Mutating a minibinder against the putative N-acetyltransferase YafP

The starting design was a 63-residue minibinder with three helices, modelled against YafP from Roseobacteraceae. All structures and changes in binding came from computational prediction, and none was measured experimentally.

Target sequence: MAAGAENAYRYDWAEAADAPALGQVMYAAIHSDPSPYSAAQRQAWLATPPDGSGWRAKLAAQHVAVARSGQAPIGMMTLDDTGYLDLAFIHPDFQGQGHLRHLWAMISEKARTLGCRDITTHASLSAQAPFTALGFKLIRHEEVEKDGQFLKRAEMRFVL

Starting design: MDFEEAFEEALRQAGGRFGPFSPAEARRIIRRLRKYFKSQGREYTREEAVEILIDMFELLEMS

Co-folded model of the target and the binder:
Amino acid sequence: MAAGAENAYRYDWAEAADAPALGQVMYAAIHSDPSPYSAAQRQAWLATPPDGSGWRAKLAAQHVAVARSGQAPIGMMTLDDTGYLDLAFIHPDFQGQGHLRHLWAMISEKARTLGCRDITTHASLSAQAPFTALGFKLIRHEEVEKDGQFLKRAEMRFVL
Amino acid sequence: MDFEEAFEEALRQAGGRFGPFSPAEARRIIRRLRKYFKSQGREYTREEAVEILIDMFELLEMS
Repeated sequence: MAAGAENAYRYDWAEAADAPALGQVMYAAIHSDPSPYSAAQRQAWLATPPDGSGWRAKLAAQHVAVARSGQAPIGMMTLDDTGYLDLAFIHPDFQGQGHLRHLWAMISEKARTLGCRDITTHASLSAQAPFTALGFKLIRHEEVEKDGQFLKRAEMRFVL
Repeated sequence: MDFEEAFEEALRQAGGRFGPFSPAEARRIIRRLRKYFKSQGREYTREEAVEILIDMFELLEMS
């Protein structure tokens, strides 16, 4: 139970100290292969692992559900008080193992407690199939320009 | 700290706009920062608030 559970998976809410490791998870996920985005698009999306004051503020201002392998954060999903799902990333080495569903259970319960009627997000090309599997519906396809790159994404919505 | 003054200063330092953010995206970011500052239980200098604003607008809203 205690000492032998270092590589057990856990799901809990973030603490301030998690911010650098979560930035590394986001960076790793965005820059992993295979990807529907080019290397230049991924660079424009996120050039370096975030770890500055804005990153810490972004996390502190939201409900941040964390997946952990032992003590190490390996995934996150975030929700603000209005029902906007801001971030959803699983470290590439841990994808396809059900972590996203565990984080979704925490986030959807939080949204219900907050009184949200729905949850909306802007899903990358990579995230659209996972969000569809969770029960999100496509609202619209769109494209955003950043640093001379054009990145396709979709607005998606889950009705609580 | 005066949040509106910090926001206007951050906008000036960013060259008059915060990159490619739509109005809805910008409103969400600003709302989160107001919540963050209120929740911290301390006063921030204008310089600290401006830095946080600029850094926050570097992150694209895409999951």

The binder rested on the target through helices 2 and 3 and its C-terminal tail. On helix 2, Arg32 and Lys35 formed salt bridges with an acidic target patch of Asp80, Asp81 and Asp86. On helix 3, Asp55 hydrogen-bonded to the backbone of target Ser53 and Gly54. The tail, Leu59 to Ser63, ran past target Trp55 and Trp45 and ended against the strand carrying His122. This design was the first baseline.

1. Mutating methionine 62 to isoleucine and serine 63 to alanine greatly reduced predicted binding. Met62 had lain against target Trp45, Ser124, Leu151 and Arg153, while Ser63 had hydrogen-bonded to target Thr121 and His122. No reliable pose emerged, and the effects of the two tail mutations could not be separated.

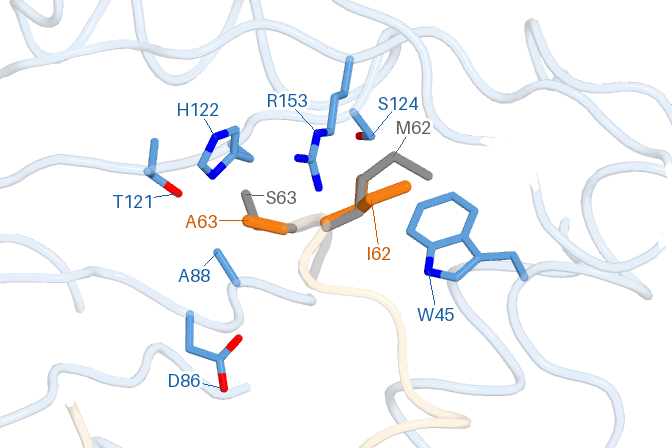
Isoleucine 62 and alanine 63 near target Trp45, Thr121 and His122, with old side chains gray, new ones orange and target residues blue. Only one of the repeated predictions is pictured each time, with dashes for its possible hydrogen bonds; the discussion ignores those that don't recur across predictions.

2. Arginine 31 to lysine with methionine 62 to phenylalanine was predicted to be very damaging. Arg31, on helix 2, had touched target Thr82. A rigid ring may have fitted poorly where methionine had met target Trp45 and Leu151, but the complex was too uncertain to show this.

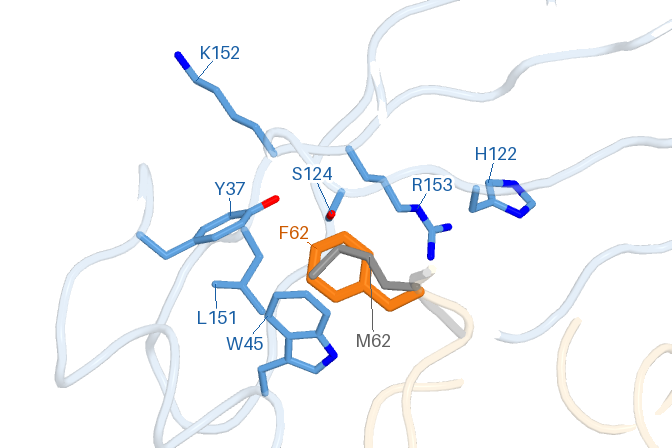
Methionine 62 to phenylalanine, with target Trp45, Leu151 and Arg153.

3. With glutamate 58 to asparagine, leucine 59 to tyrosine and serine 63 to leucine, predicted affinity was much lower. Glu58 had bonded through its backbone to target Lys146, and Leu59 had leaned on target Trp55 and Lys58. Leu63 lacked serine's hydrogen-bonding hydroxyl, one possible reason the binder found no clear placement.

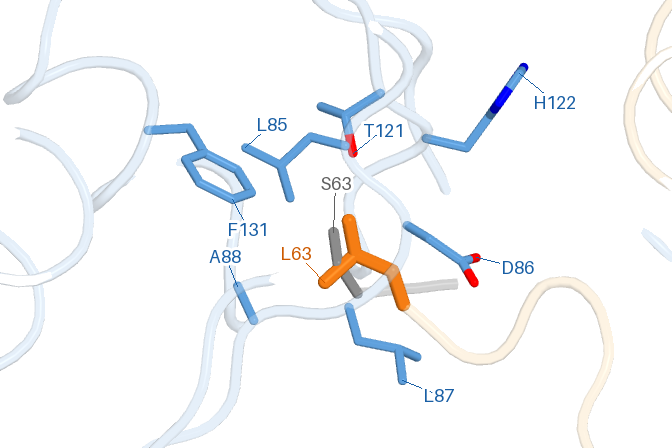
Serine 63 to leucine, with target Leu87, Thr121 and Phe131.

4. Arginine 28 to alanine, methionine 56 to alanine and glutamate 61 to aspartate were predicted to diminish binding sharply. Arg28 and Glu61 had both contacted target Tyr84, and Met56 had covered target Ala57 and Lys58. Shortening all three probably removed packing, although the new contacts could not be established.

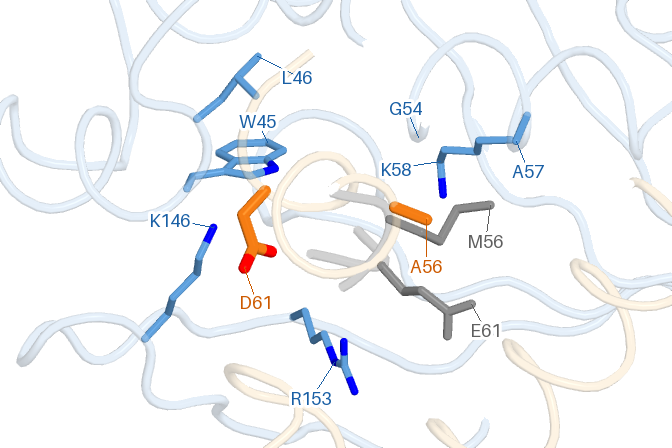
Aspartate 61 and alanine 56, overlaid on the baseline pose near target Ala57, Lys58 and Arg153.

5. This design changed leucine 33 to asparagine, glutamate 51 to aspartate and aspartate 55 to leucine, and predicted binding fell steeply. Leu33 and Glu51 had only grazed the target. Asp55 had bonded to backbone at the start of a target helix, a site that suits a carboxylate. Leucine could not make those bonds, which may explain why no dependable pose formed.

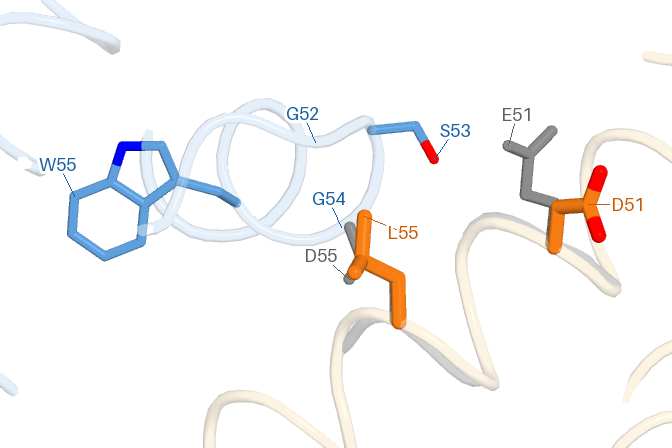
Leucine 55 and aspartate 51, overlaid on the baseline pose near target Ser53 and Gly54.

6. Glutamate 51 to leucine, aspartate 55 to leucine and leucine 59 to glutamate gave far lower predicted affinity. The pose was unresolved. Either losing the Asp55 hydrogen bonds or placing a charge against target Trp55 could have contributed.

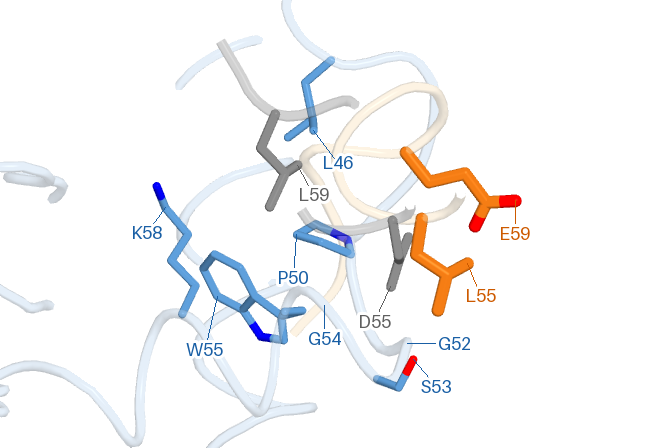
Glutamate 59 and leucine 55, overlaid on the baseline pose near target Gly54, Trp55 and Lys58.

7. Arginine 32 to leucine with serine 63 to tryptophan reduced predicted binding. Leu32 touched target Ala61 and Gln62 but lost the salt bridges to Asp80 and Asp86. The pose shifted, and Trp63 left the target's His122 strand for the Trp45 and Leu151 surface where Met62 had sat. Serine's site was probably too small for it.

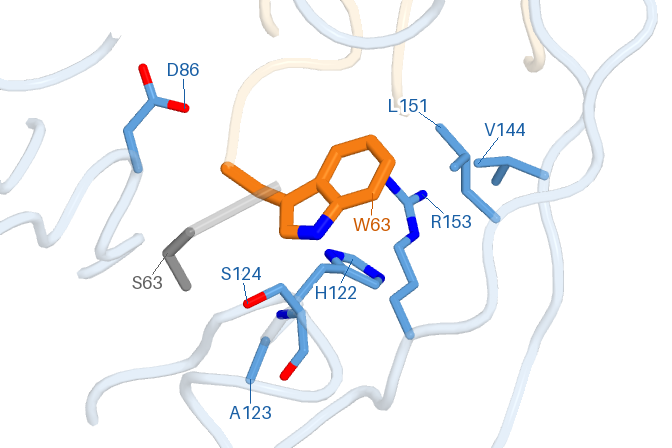
Serine 63 to tryptophan, with target Ser124, Leu151 and Arg153.

8. Lysine 35 to histidine and glutamate 61 to aspartate were predicted to be severely damaging. Mostly neutral histidine would be a poor replacement in the salt bridge to target Asp81, and the shorter Asp61 might not reach target Tyr84. There was no trustworthy pose to check either idea.

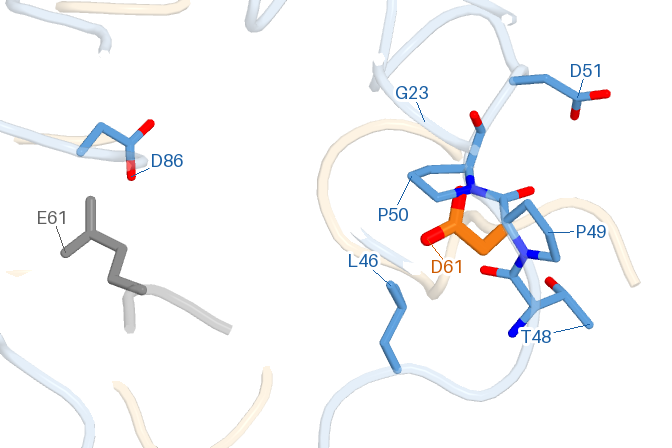
Glutamate 61 to aspartate, overlaid on the baseline pose, with target Leu46, Pro50 and Asp86.

9. Mutating tyrosine 44 to phenylalanine and methionine 62 to isoleucine greatly improved predicted binding. Ile62 kept methionine's partners and added target Val144, suggesting that a branched side chain suited this largely hydrophobic site. Binder position 44, in a loop, made no lasting target contact with either residue. Elsewhere, binder Arg17 gained a salt bridge to target Asp147 while nearing the like-charged Lys146, and binder Arg32 lost its bridge to target Asp80. Ile62 had also appeared in design 1, so any benefit from it seemed to depend on context. This design became the baseline.

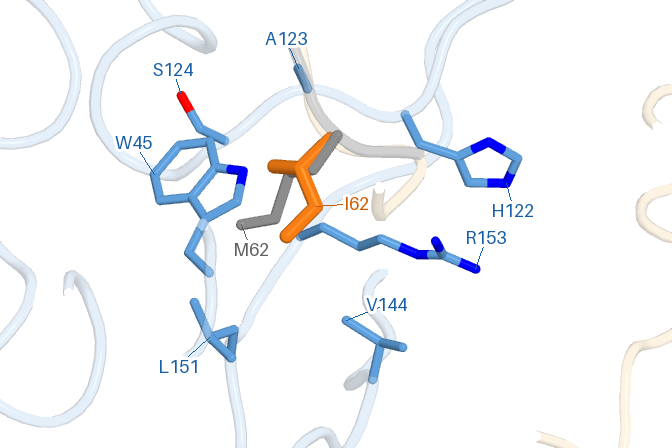
Methionine 62 to isoleucine, with target Trp45, Val144 and Leu151.

10. Phenylalanine 3 to tyrosine, arginine 32 to tyrosine and leucine 60 to proline were predicted to boost binding. Tyr32 gave up the salt bridge to target Asp86, but lay against Ala61, Gln62 and Asp80 and hydrogen-bonded to Asp80. It also removed a positive charge near target Lys58, perhaps easing repulsion. Pro60 kept contact with target Trp45 and Lys146, lost Val144, and may have stiffened the tail. Tyr3, on helix 1, stayed off the interface. No single mutation could be credited, and all three entered the baseline.

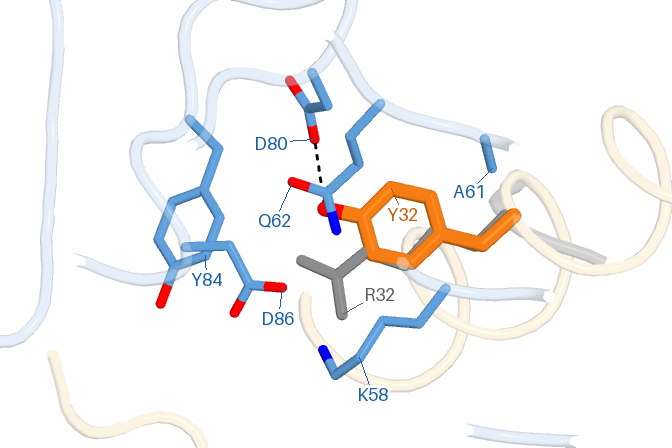
Arginine 32 to tyrosine, with target Lys58, Ala61, Gln62 and Asp80.

11. Phenylalanine 44 to tyrosine with serine 63 to alanine left predicted binding essentially unchanged. Ala63 lost the hydroxyl's bonds to target Thr121 and His122, but kept its packing against Leu87 and Phe131 and its backbone pairing with His122. New backbone bonding to target Ser124 may have compensated. Tyr44 made no stable target contact, and the baseline was kept.

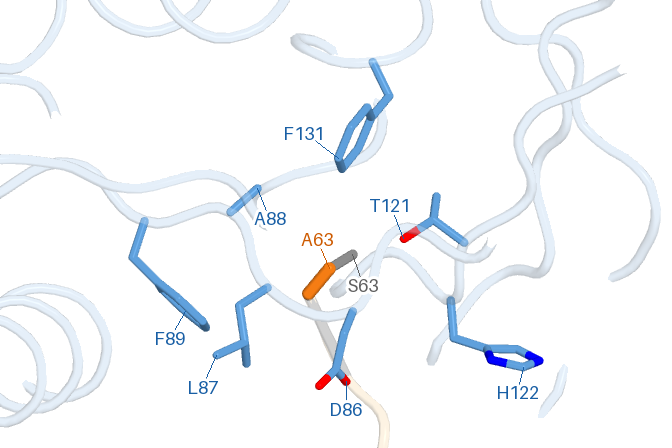
Serine 63 to alanine, with target Leu87, Thr121 and His122.

12. Arginine 17 to lysine, proline 20 to aspartate and leucine 59 to phenylalanine were predicted to be tolerated, with no clear gain. Phe59 extended leucine's contacts to target Leu46 and Pro50, whereas Lys17 lost the salt bridge to target Asp147. These effects may have cancelled. Binder Asp20 stayed clear of the target. None of the mutations was carried forward.

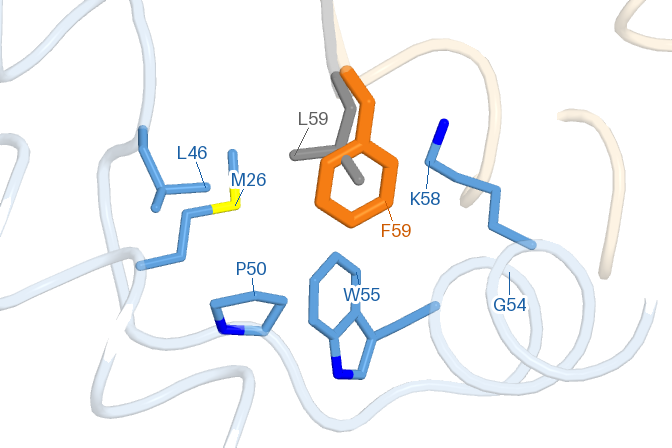
Leucine 59 to phenylalanine, with target Leu46, Pro50 and Trp55.

13. After arginine 17 to tyrosine, arginine 28 to glutamate and glutamate 51 to leucine, predicted affinity was much lower. The binder could not be placed with confidence. Tyr17 could not form a salt bridge with target Asp147, and Glu28 may have been repelled by the acidic patch around target Tyr84.

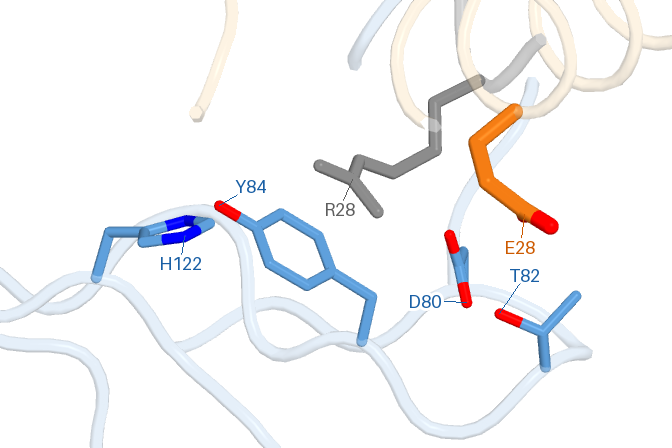
Arginine 28 to glutamate, overlaid on the baseline pose near target Asp80 and Tyr84.

14. Glutamate 4 to aspartate, phenylalanine 44 to tyrosine and serine 63 to alanine made little difference to predicted binding. Ala63 made the same exchange of hydrogen bonds as in design 11, and binder positions 4 and 44 lay outside the interface. The baseline stood.

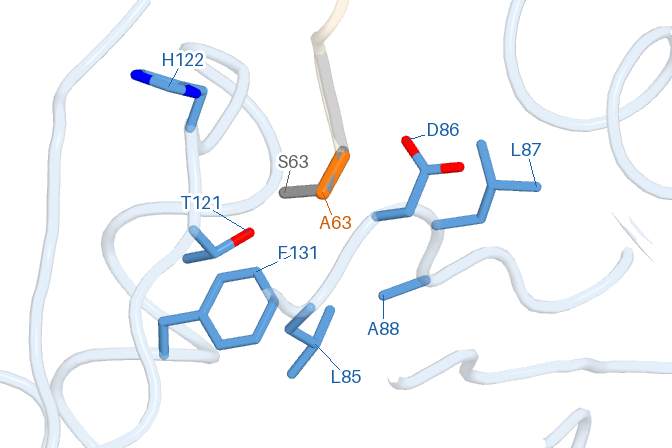
Serine 63 to alanine, with target Leu87, His122 and Phe131.

15. Arginine 28 to tyrosine, methionine 56 to aspartate and glutamate 61 to methionine were predicted to diminish binding greatly. In the baseline, Arg28 and Glu61 had met target Tyr84, Glu61 with a hydrogen bond, and Met56 had rested on target Gly54. Losing that bond or burying a charge at position 56 was a plausible cause, but the new pose was indeterminate.

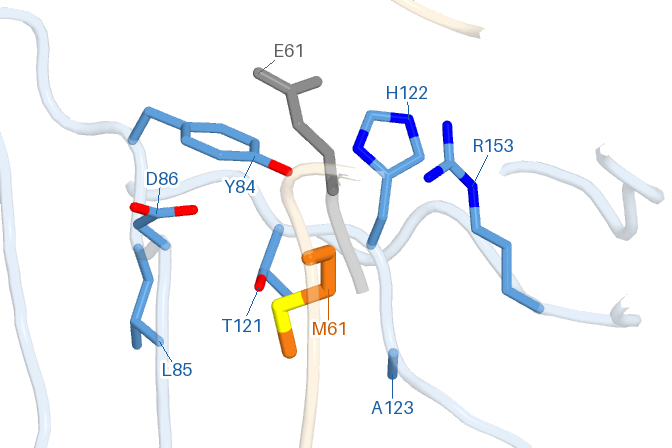
Glutamate 61 to methionine, with target Tyr84, Asp86 and Arg153.

16. Glycine 15 to glutamate, lysine 38 to glutamate and serine 63 to alanine lowered predicted affinity. Ala63 sat as in designs 11 and 14, which pointed to the glutamates, although neither held a target contact. Their effect may have been indirect, since binder Arg17 lost its bridge to target Asp147 and binder Lys35 its bond to the target's Ala61 backbone.

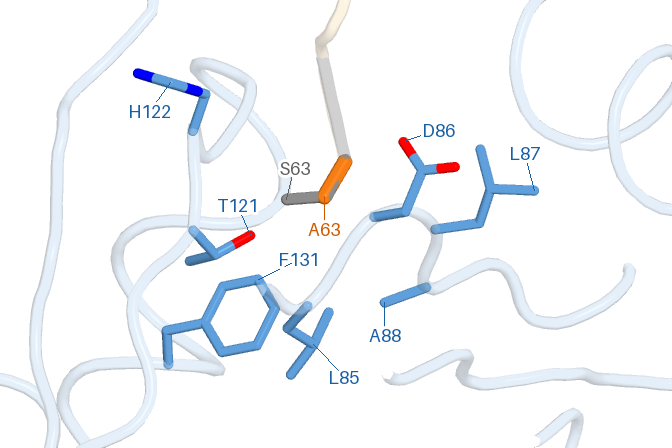
Serine 63 to alanine, with target Thr121, His122 and Phe131.

17. Tyrosine 32 to threonine, lysine 35 to valine and aspartate 55 to leucine strongly reduced predicted binding. Thr32 and Val35 reached only target Ala61, losing the hydrogen bond to Asp80 and the salt bridge to Asp81. Leu55 merely brushed target Ser53 and Gly54. Both helices thus lost polar anchors, which probably accounted for the drop.

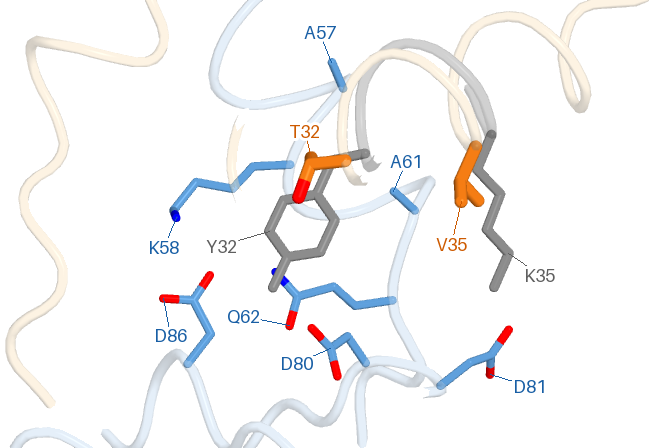
Threonine 32 and valine 35, with target Ala61, Asp80 and Asp81.

Design 10 was the best overall, carrying Tyr3, Tyr32, Phe44, Pro60 and Ile62. Its interface was modelled with confidence, and its predicted binding was far better than the starting design's.

Final design: MDYEEAFEEALRQAGGRFGPFSPAEARRIIRYLRKYFKSQGREFTREEAVEILIDMFELPEIS

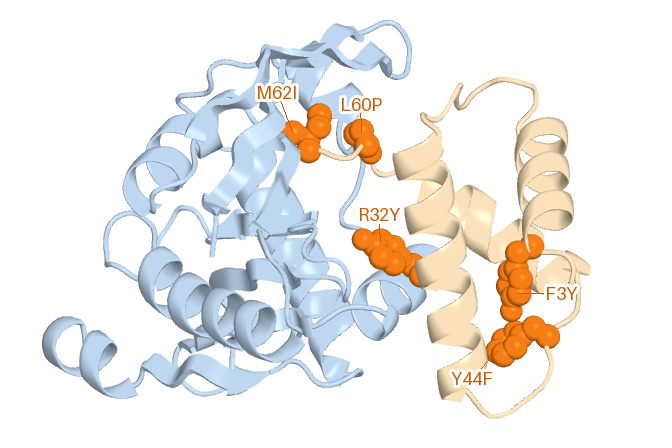
The final complex, with the target pale blue, the binder pale orange and the mutated side chains as orange spheres.

Against this target, the predictions favored a close-fitting tail backed by polar anchors on two helices. In the tail, that meant leucine or phenylalanine at 59 against target Trp55, proline at 60 and isoleucine at 62 around target Trp45, glutamate at 61 beside target Tyr84, and serine or alanine at 63 pairing with the target's His122 backbone. On the helices, they favored tyrosine at 32 and lysine at 35 facing target Asp80 and Asp81, and aspartate at 55 bonding to the backbone of target Ser53 to Trp55. Binder Arg17, Arg28 and Met56 supplied supporting contacts. The predictions disfavored designs with bulk at 63, phenylalanine at 62, leucine at 55, a replacement for Lys35 or Glu61, or an acidic residue at 28, 56 or 59. Every design combined mutations, so each of these preferences remained an inference.